# Reading a minibinder's interface with a DUF4145 protein

The target, a DUF4145 domain-containing protein from Nonomuraea: MIPEREQIGSVDLTTWRVVPADGNPDKDEHGAWAIAGGDSDEYDLYLEVREADRPREVARFVVEAVTRHARGLRLKGALADVAHVRDRQPADDERAPSNPSLPDVTKLAHLVEAVGGLAHEVSQAVPRDERGAYQDRLYGQLAQVAATTVAWMEAVLSERTPDPDAGPVGA

The starting 64-residue minibinder: SEEAAKLEKEFIKELLETTEEAMESGEDEVQFGEADEILDELKSILPPEIPPPISFVVKRRKKR

Folding the sequences together gives this model.
Amino acid sequence: MIPEREQIGSVDLTTWRVVPADGNPDKDEHGAWAIAGGDSDEYDLYLEVREADRPREVARFVVEAVTRHARGLRLKGALADVAHVRDRQPADDERAPSNPSLPDVTKLAHLVEAVGGLAHEVSQAVPRDERGAYQDRLYGQLAQVAATTVAWMEAVLSERTPDPDAGPVGA
Amino acid sequence: SEEAAKLEKEFIKELLETTEEAMESGEDEVQFGEADEILDELKSILPPEIPPPISFVVKRRKKR
């Protein structure tokens, strides 16, 4: 799957936007339109829409589709990181969050404990030169909360057994 | 719809691969050709009055 990142050729996919083409300074709707990429007033990438009856609308569609793609990559990465954290959680501990024998109130207490770690991190004063390290720790704490939630969802799923002889029951 | 989402995904994959290849090759202009099967299928997800683009002109631009 290419590309698997939020950029191509060092151009961030989130910077893509619709611009009038060089030959359409008056911004005529039916004139030429393009997609620009890059962070600045000048762009590193330029895709001119050719041979379209409504080139601005085609350019808008492309920018929207690329934006949706970039958001999907960010989501996929976050979910992969949560899965990695989940894989490292204890599996055979009687207190493991995925243990279906734990009462729901105990699983809730585990989730609250994870949120407490997040709350502690957010409540700390962060020097300006440590903001990047803070964001890394914040991301890790969020992944812990999410992984703990996933473990509880697995316990719920393991307790649900479909009855092939009965119709669906309301969730 | 699921078919529209699949078509968009294939279009984006082809567009980004072609654009990256053009940027790496140093070509000033590359067309995303009309013979591309994905472009023909895009008609189902664009507004009915807007034909899909037949080609794009891909250019790299530097600050002036």

The binder's second strand pairs with the target strand running from Leu45 to Glu51. Its first helix lies across target Ile8, Leu13, Trp16 and the helix bearing Phe61, Val62 and Ala65, while its second helix also meets Phe61. All structures and outcomes here come from computation rather than measurement. Each variant is built on and compared with the current lead, the best design so far.

## The first helix and the paired strand

Is the T19V version predicted to be a better binder than the starting design?

Result: No, they are on par. In the binder's first helix, Thr19 rests against target Ile8 and Leu45. Valine swaps a hydroxyl for a methyl and also reaches Leu47, without evident benefit. Thr19 stays.

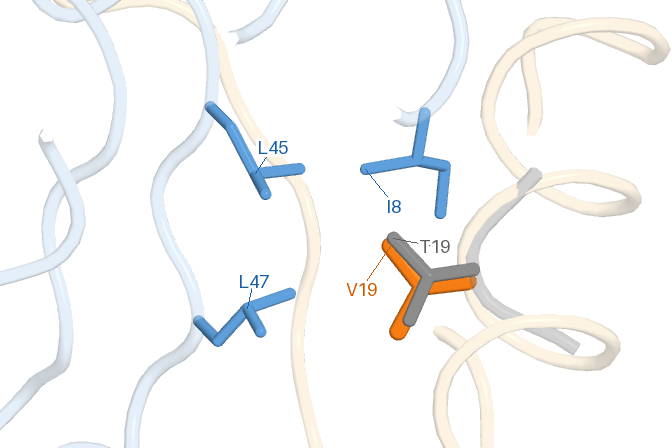
T19V, with the old side chain gray, the new one orange, and target Ile8, Leu45 and Leu47 blue. These views use one predicted model apiece and draw its polar contacts as dashes; the discussion ignores those that don't recur across predictions.

What is the predicted binding outcome of I12V with M23E?

Result: A reduction. On the first helix, binder Ile12 meets target Ala65, Val66 and His69, while binder Met23 covers target Ile8 and Leu45. The variant cannot be placed reliably. Shortening one nonpolar side chain or putting a charge in place of the other could each be responsible.

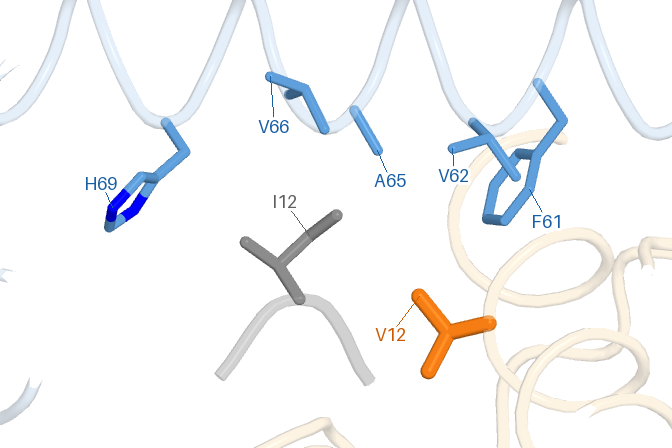
I12V overlaid on the earlier pose, with target Phe61, Val62, Ala65, Val66 and His69.

If the binder carried F56A, would its predicted binding get stronger?

Result: No, it would weaken greatly. Phe56 projects from the binder's second strand onto target Val49 and Val62. With alanine, no dependable binding arrangement emerges, suggesting that the ring fills an important hydrophobic space between the target's strand and helix.

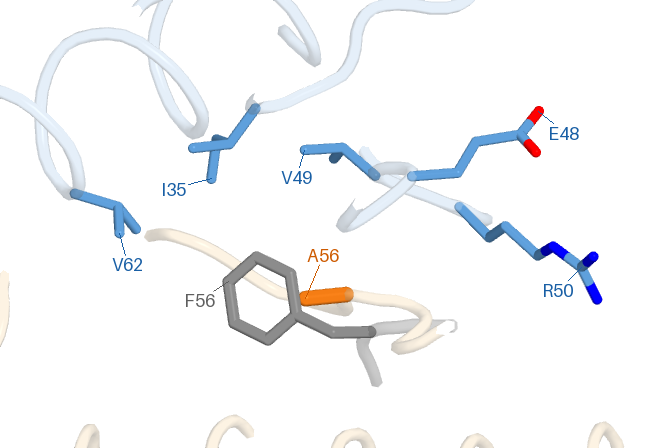
F56A with target Ile35, Glu48, Val49, Arg50 and Val62.

Does the variant with F56R and R60Y retain less predicted affinity than the current lead?

Result: Yes, far less, and its position on the target is uncertain. Binder Arg60, in a loop, only grazes target Asp44. The likelier cause is replacing Phe56 with a charged residue among the target's valines, although the mutations are not separated.

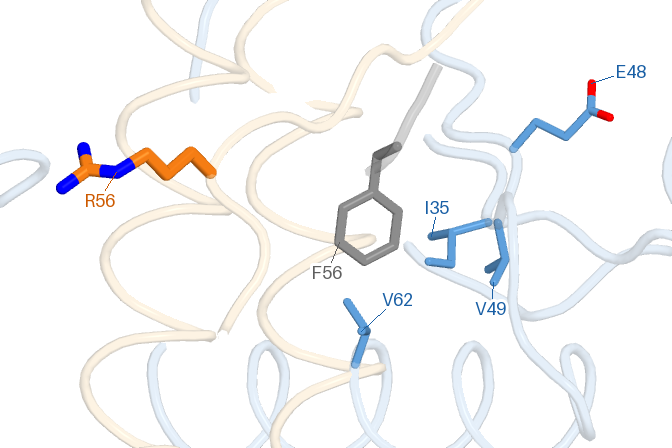
F56R overlaid on the earlier pose, with target Ile35, Glu48, Val49 and Val62.

## Around target Phe61, Arg50 and the N-terminus

Is the P47M version expected to bind better than the current lead?

Result: Yes, and it becomes the lead. Pro47, in the loop after the binder's second helix, has no stable target contact, whereas methionine reaches target Phe61. Its flexible nonpolar chain probably suits that ring. Among other shifts, binder Leu39 replaces Phe11 against Phe61, and binder Ser55 gains a backbone hydrogen bond to target Glu51.

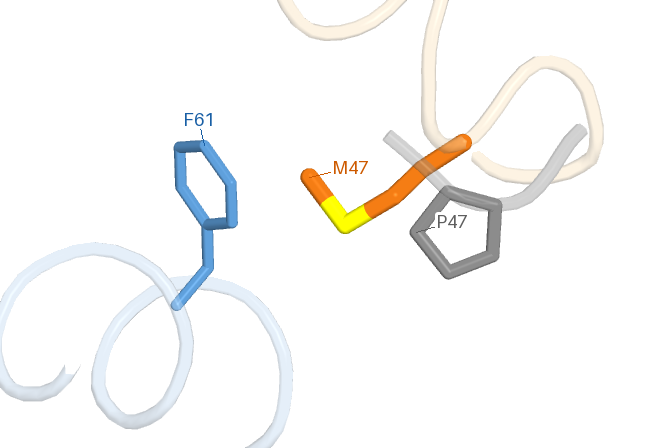
P47M with target Phe61.

What is the computed binding outcome of Q31E?

Result: No meaningful shift. Gln31, on the binder's first strand, has no consistent partner, while glutamate forms a salt bridge with target Arg50. The cost of drawing both charges from water may offset their attraction. Gln31 stays.

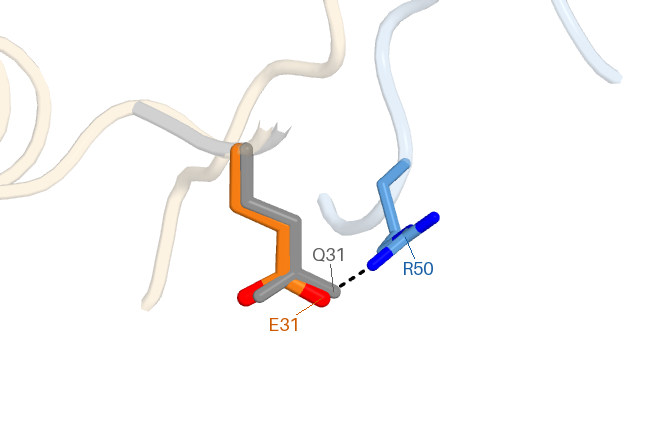
Q31E with target Arg50.

If the binder carried V58Y, would its modelled binding get stronger?

Result: Yes, it would, and V58Y joins P47M in the lead. On the binder's paired strand, valine touches target Leu47, while tyrosine spans both Leu45 and Leu47. The larger ring plausibly covers more of this nonpolar face. Binder Met23 also regains contact with target Ile8.

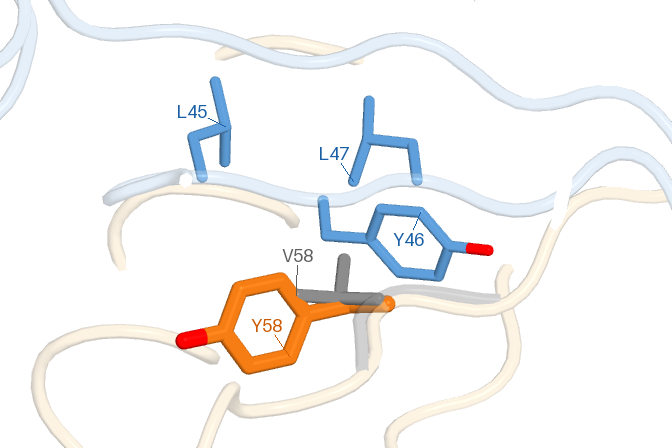
V58Y with target Leu45, Tyr46 and Leu47.

Does the K13R variant retain less predicted affinity than the current lead?

Result: No, it retains about the same. Neither positive side chain engages the target steadily from this first-helix position, and a lost contact between binder Ile50 and target Val58 has little apparent cost. Lys13 stays.

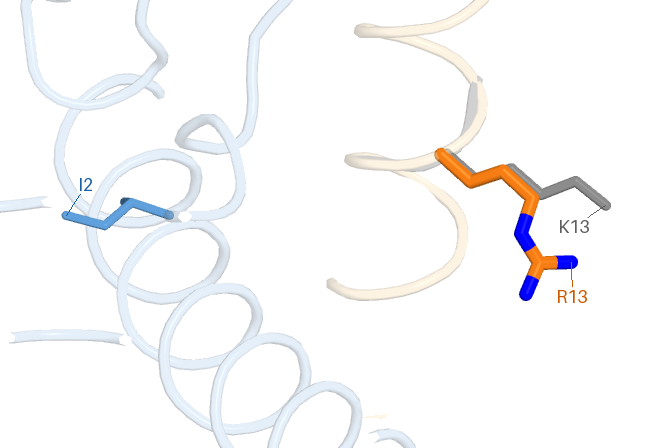
K13R with target Ile2.

Is the V57E version predicted to outperform the current lead?

Result: No, they are level, so Val57 remains. Both binder residues lie against target Arg50 and make the strand's backbone hydrogen bond to target Glu48. Glutamate adds a salt bridge to Arg50, which again brings no evident advantage.

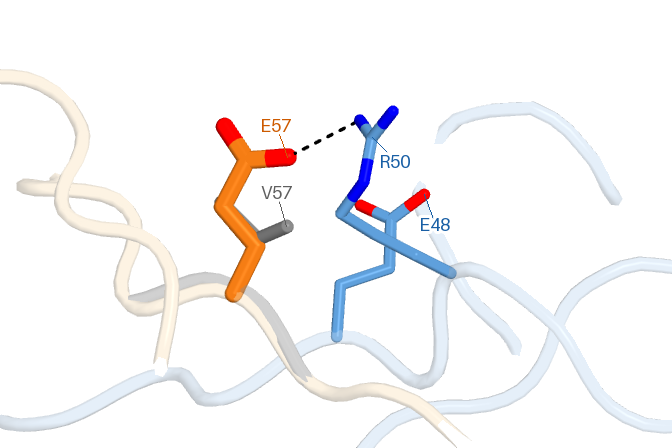
V57E with target Glu48 and Arg50.

## The strand ends and the first helix

What is the predicted binding outcome of F56H with R61F?

Result: A large reduction. Binder Phe56 now nestles among target Ile35, Val49, Val58 and Val62, but histidine merely brushes Arg50 and Glu51. In the binder's tail, Arg61 pairs with target Asp22 and lies against Tyr43 and Tyr46, while its replacement meets Leu45 instead. Backbone hydrogen bonds to target Glu48 and Arg50 disappear, suggesting that the strand slips. The earlier F56A variant points toward the loss of Phe56, though R61F may contribute.

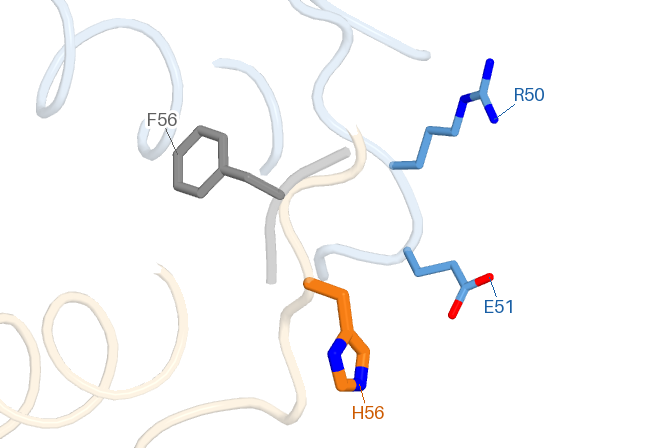
F56H with target Arg50 and Glu51, the old binder overlaid on the new pose.

If the binder carried E17K, would its computed binding get stronger?

Result: No, it would stay about the same. Binder Glu17, on the first helix, touches target Ile2, and lysine has no lasting contact. That interaction seems dispensable, and the lead is unchanged.

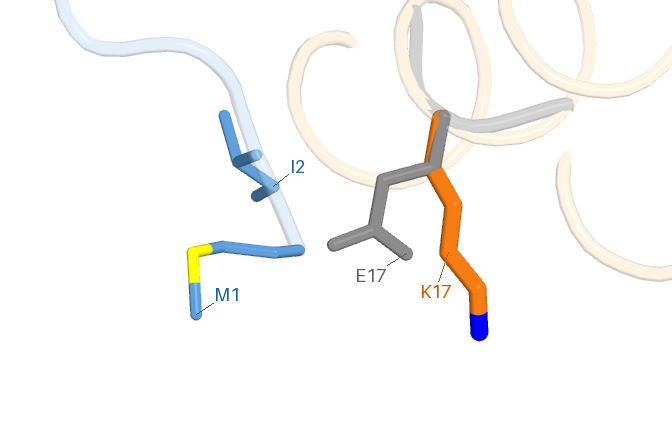
E17K with target Met1 and Ile2.

Does the R61L variant retain less predicted affinity than the current lead?

Result: No, it holds about as much. Leucine gives up the salt bridge to target Asp22 but still rests on Tyr43 and Tyr46, so the charge appears unnecessary here. The lead keeps Arg61.

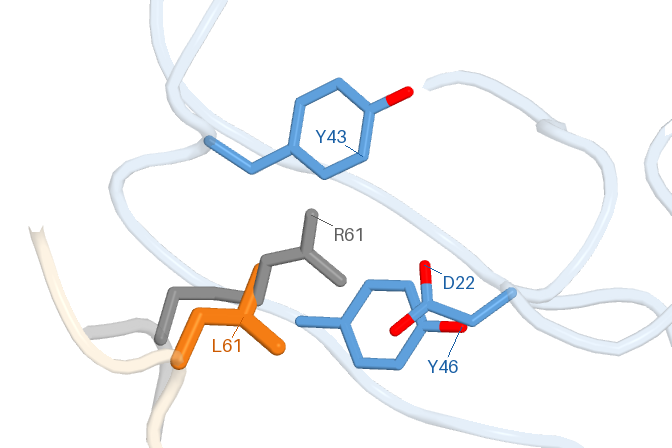
R61L with target Asp22, Tyr43 and Tyr46.

Is the version with M23L and R61K expected to be the better binder?

Result: No, it matches the lead and is not carried forward. Binder Leu23 touches target Ile8 as methionine does, and binder Lys61 preserves the contacts with target Asp22, Tyr43 and Tyr46. Conserved chemistry probably explains the tie.

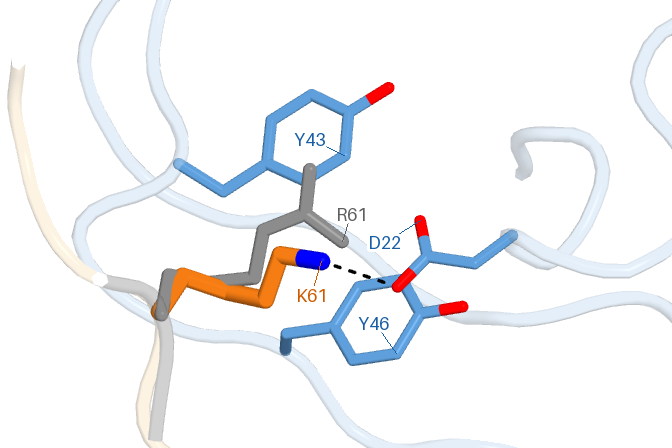
R61K with target Asp22, Tyr43 and Tyr46.

## The helices and the connecting loop

What is the modelled binding outcome of E20L with L46K?

Result: A reduction. On the binder's first helix, Glu20 skims target Ile8 and Gly9, while leucine settles against Ile8. On its second helix, lysine abandons Leu46's contact with target Phe61 and comes near the positive target Arg68. Lost packing and charge repulsion may outweigh any gain, but neither mutation is tested alone.

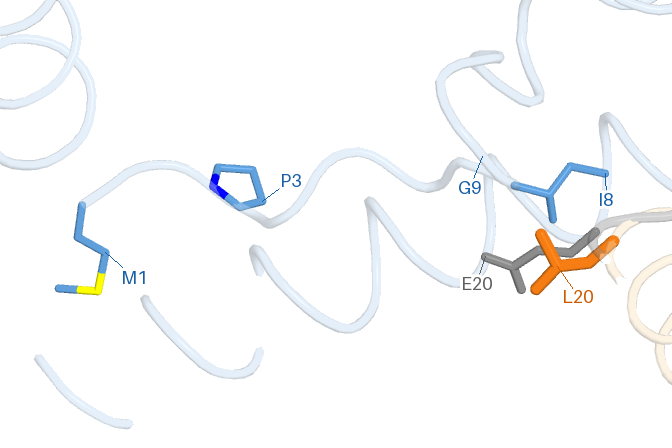
E20L with target Met1, Pro3, Ile8 and Gly9.

If the binder carried M47G and I54L, would its predicted binding get stronger?

Result: No, it would weaken sharply. In the binder's loop, glycine loses Met47's contact with target Phe61. Leucine loses Ile54's contact with target Val58 and only brushes Val49, Arg50 and Glu51. Binder Ile50 also leaves target Arg54 and Val58. Either added flexibility or altered branching could unsettle this loop.

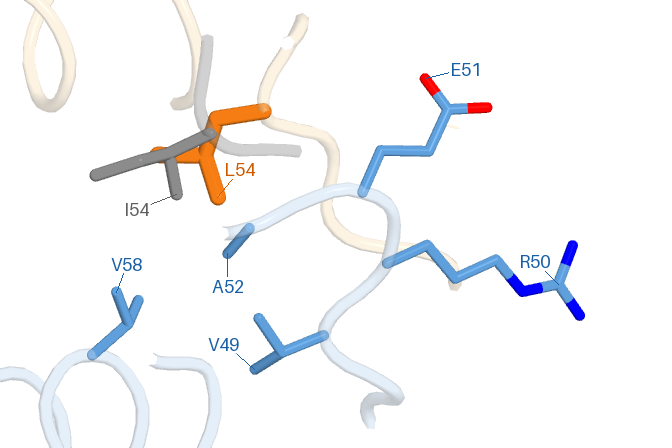
I54L with target Val49, Arg50, Glu51, Ala52 and Val58.

Does the variant with L15F and K43I retain less predicted affinity than the current lead?

Result: No, it holds more, and both mutations are kept. On the binder's first helix, Leu15 touches target Trp16, while phenylalanine also reaches Leu47 and Val62. On its second helix, Lys43 has no steady partner, while isoleucine meets target Phe61. Both extend nonpolar packing, so neither can take sole credit.

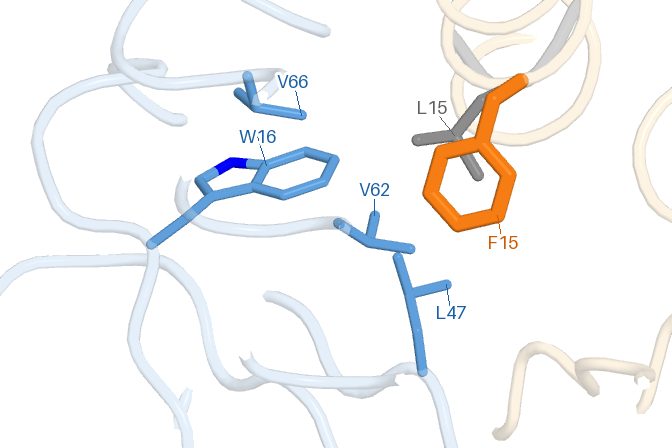
L15F with target Trp16, Leu47, Val62 and Val66.

## The whole interface

The best design carries L15F, K43I, P47M and V58Y. It is predicted to bind far better than the start, with a confidently modelled interface.

Its sequence: SEEAAKLEKEFIKEFLETTEEAMESGEDEVQFGEADEILDELISILMPEIPPPISFVYKRRKKR

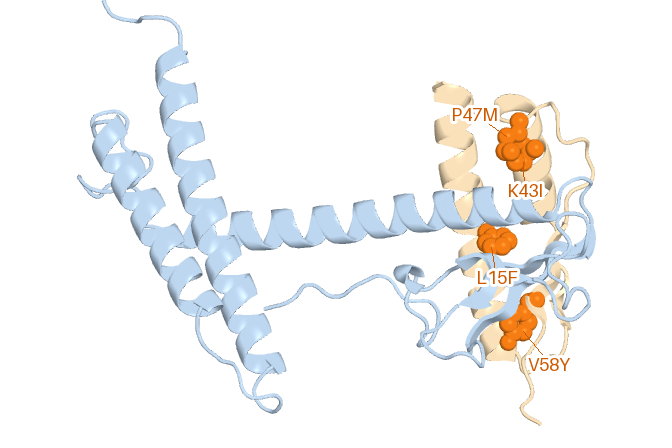
The final complex, with the target pale blue, the binder pale orange and side chains that differ from the start as orange spheres.

The predictions favor a paired strand flanked by hydrophobic packing. On the binder, that means phenylalanine at 56, tyrosine at 58 over target Leu45 and Leu47, and methionine at 47 against target Phe61. Phe15 and Ile43 are favored as a pair. Keeping binder Ile12, Met23, Leu46 and Ile54 looks prudent, although that evidence comes from double mutations and leucine appears tolerable at 23. Binder position 61 accepts arginine, lysine or leucine.

The predictions disfavor small or polar replacements for binder Phe56, and variants that put charges into nonpolar contacts or strip packing from the connecting loop. Extra salt bridges to target Arg50 bring no computed gain.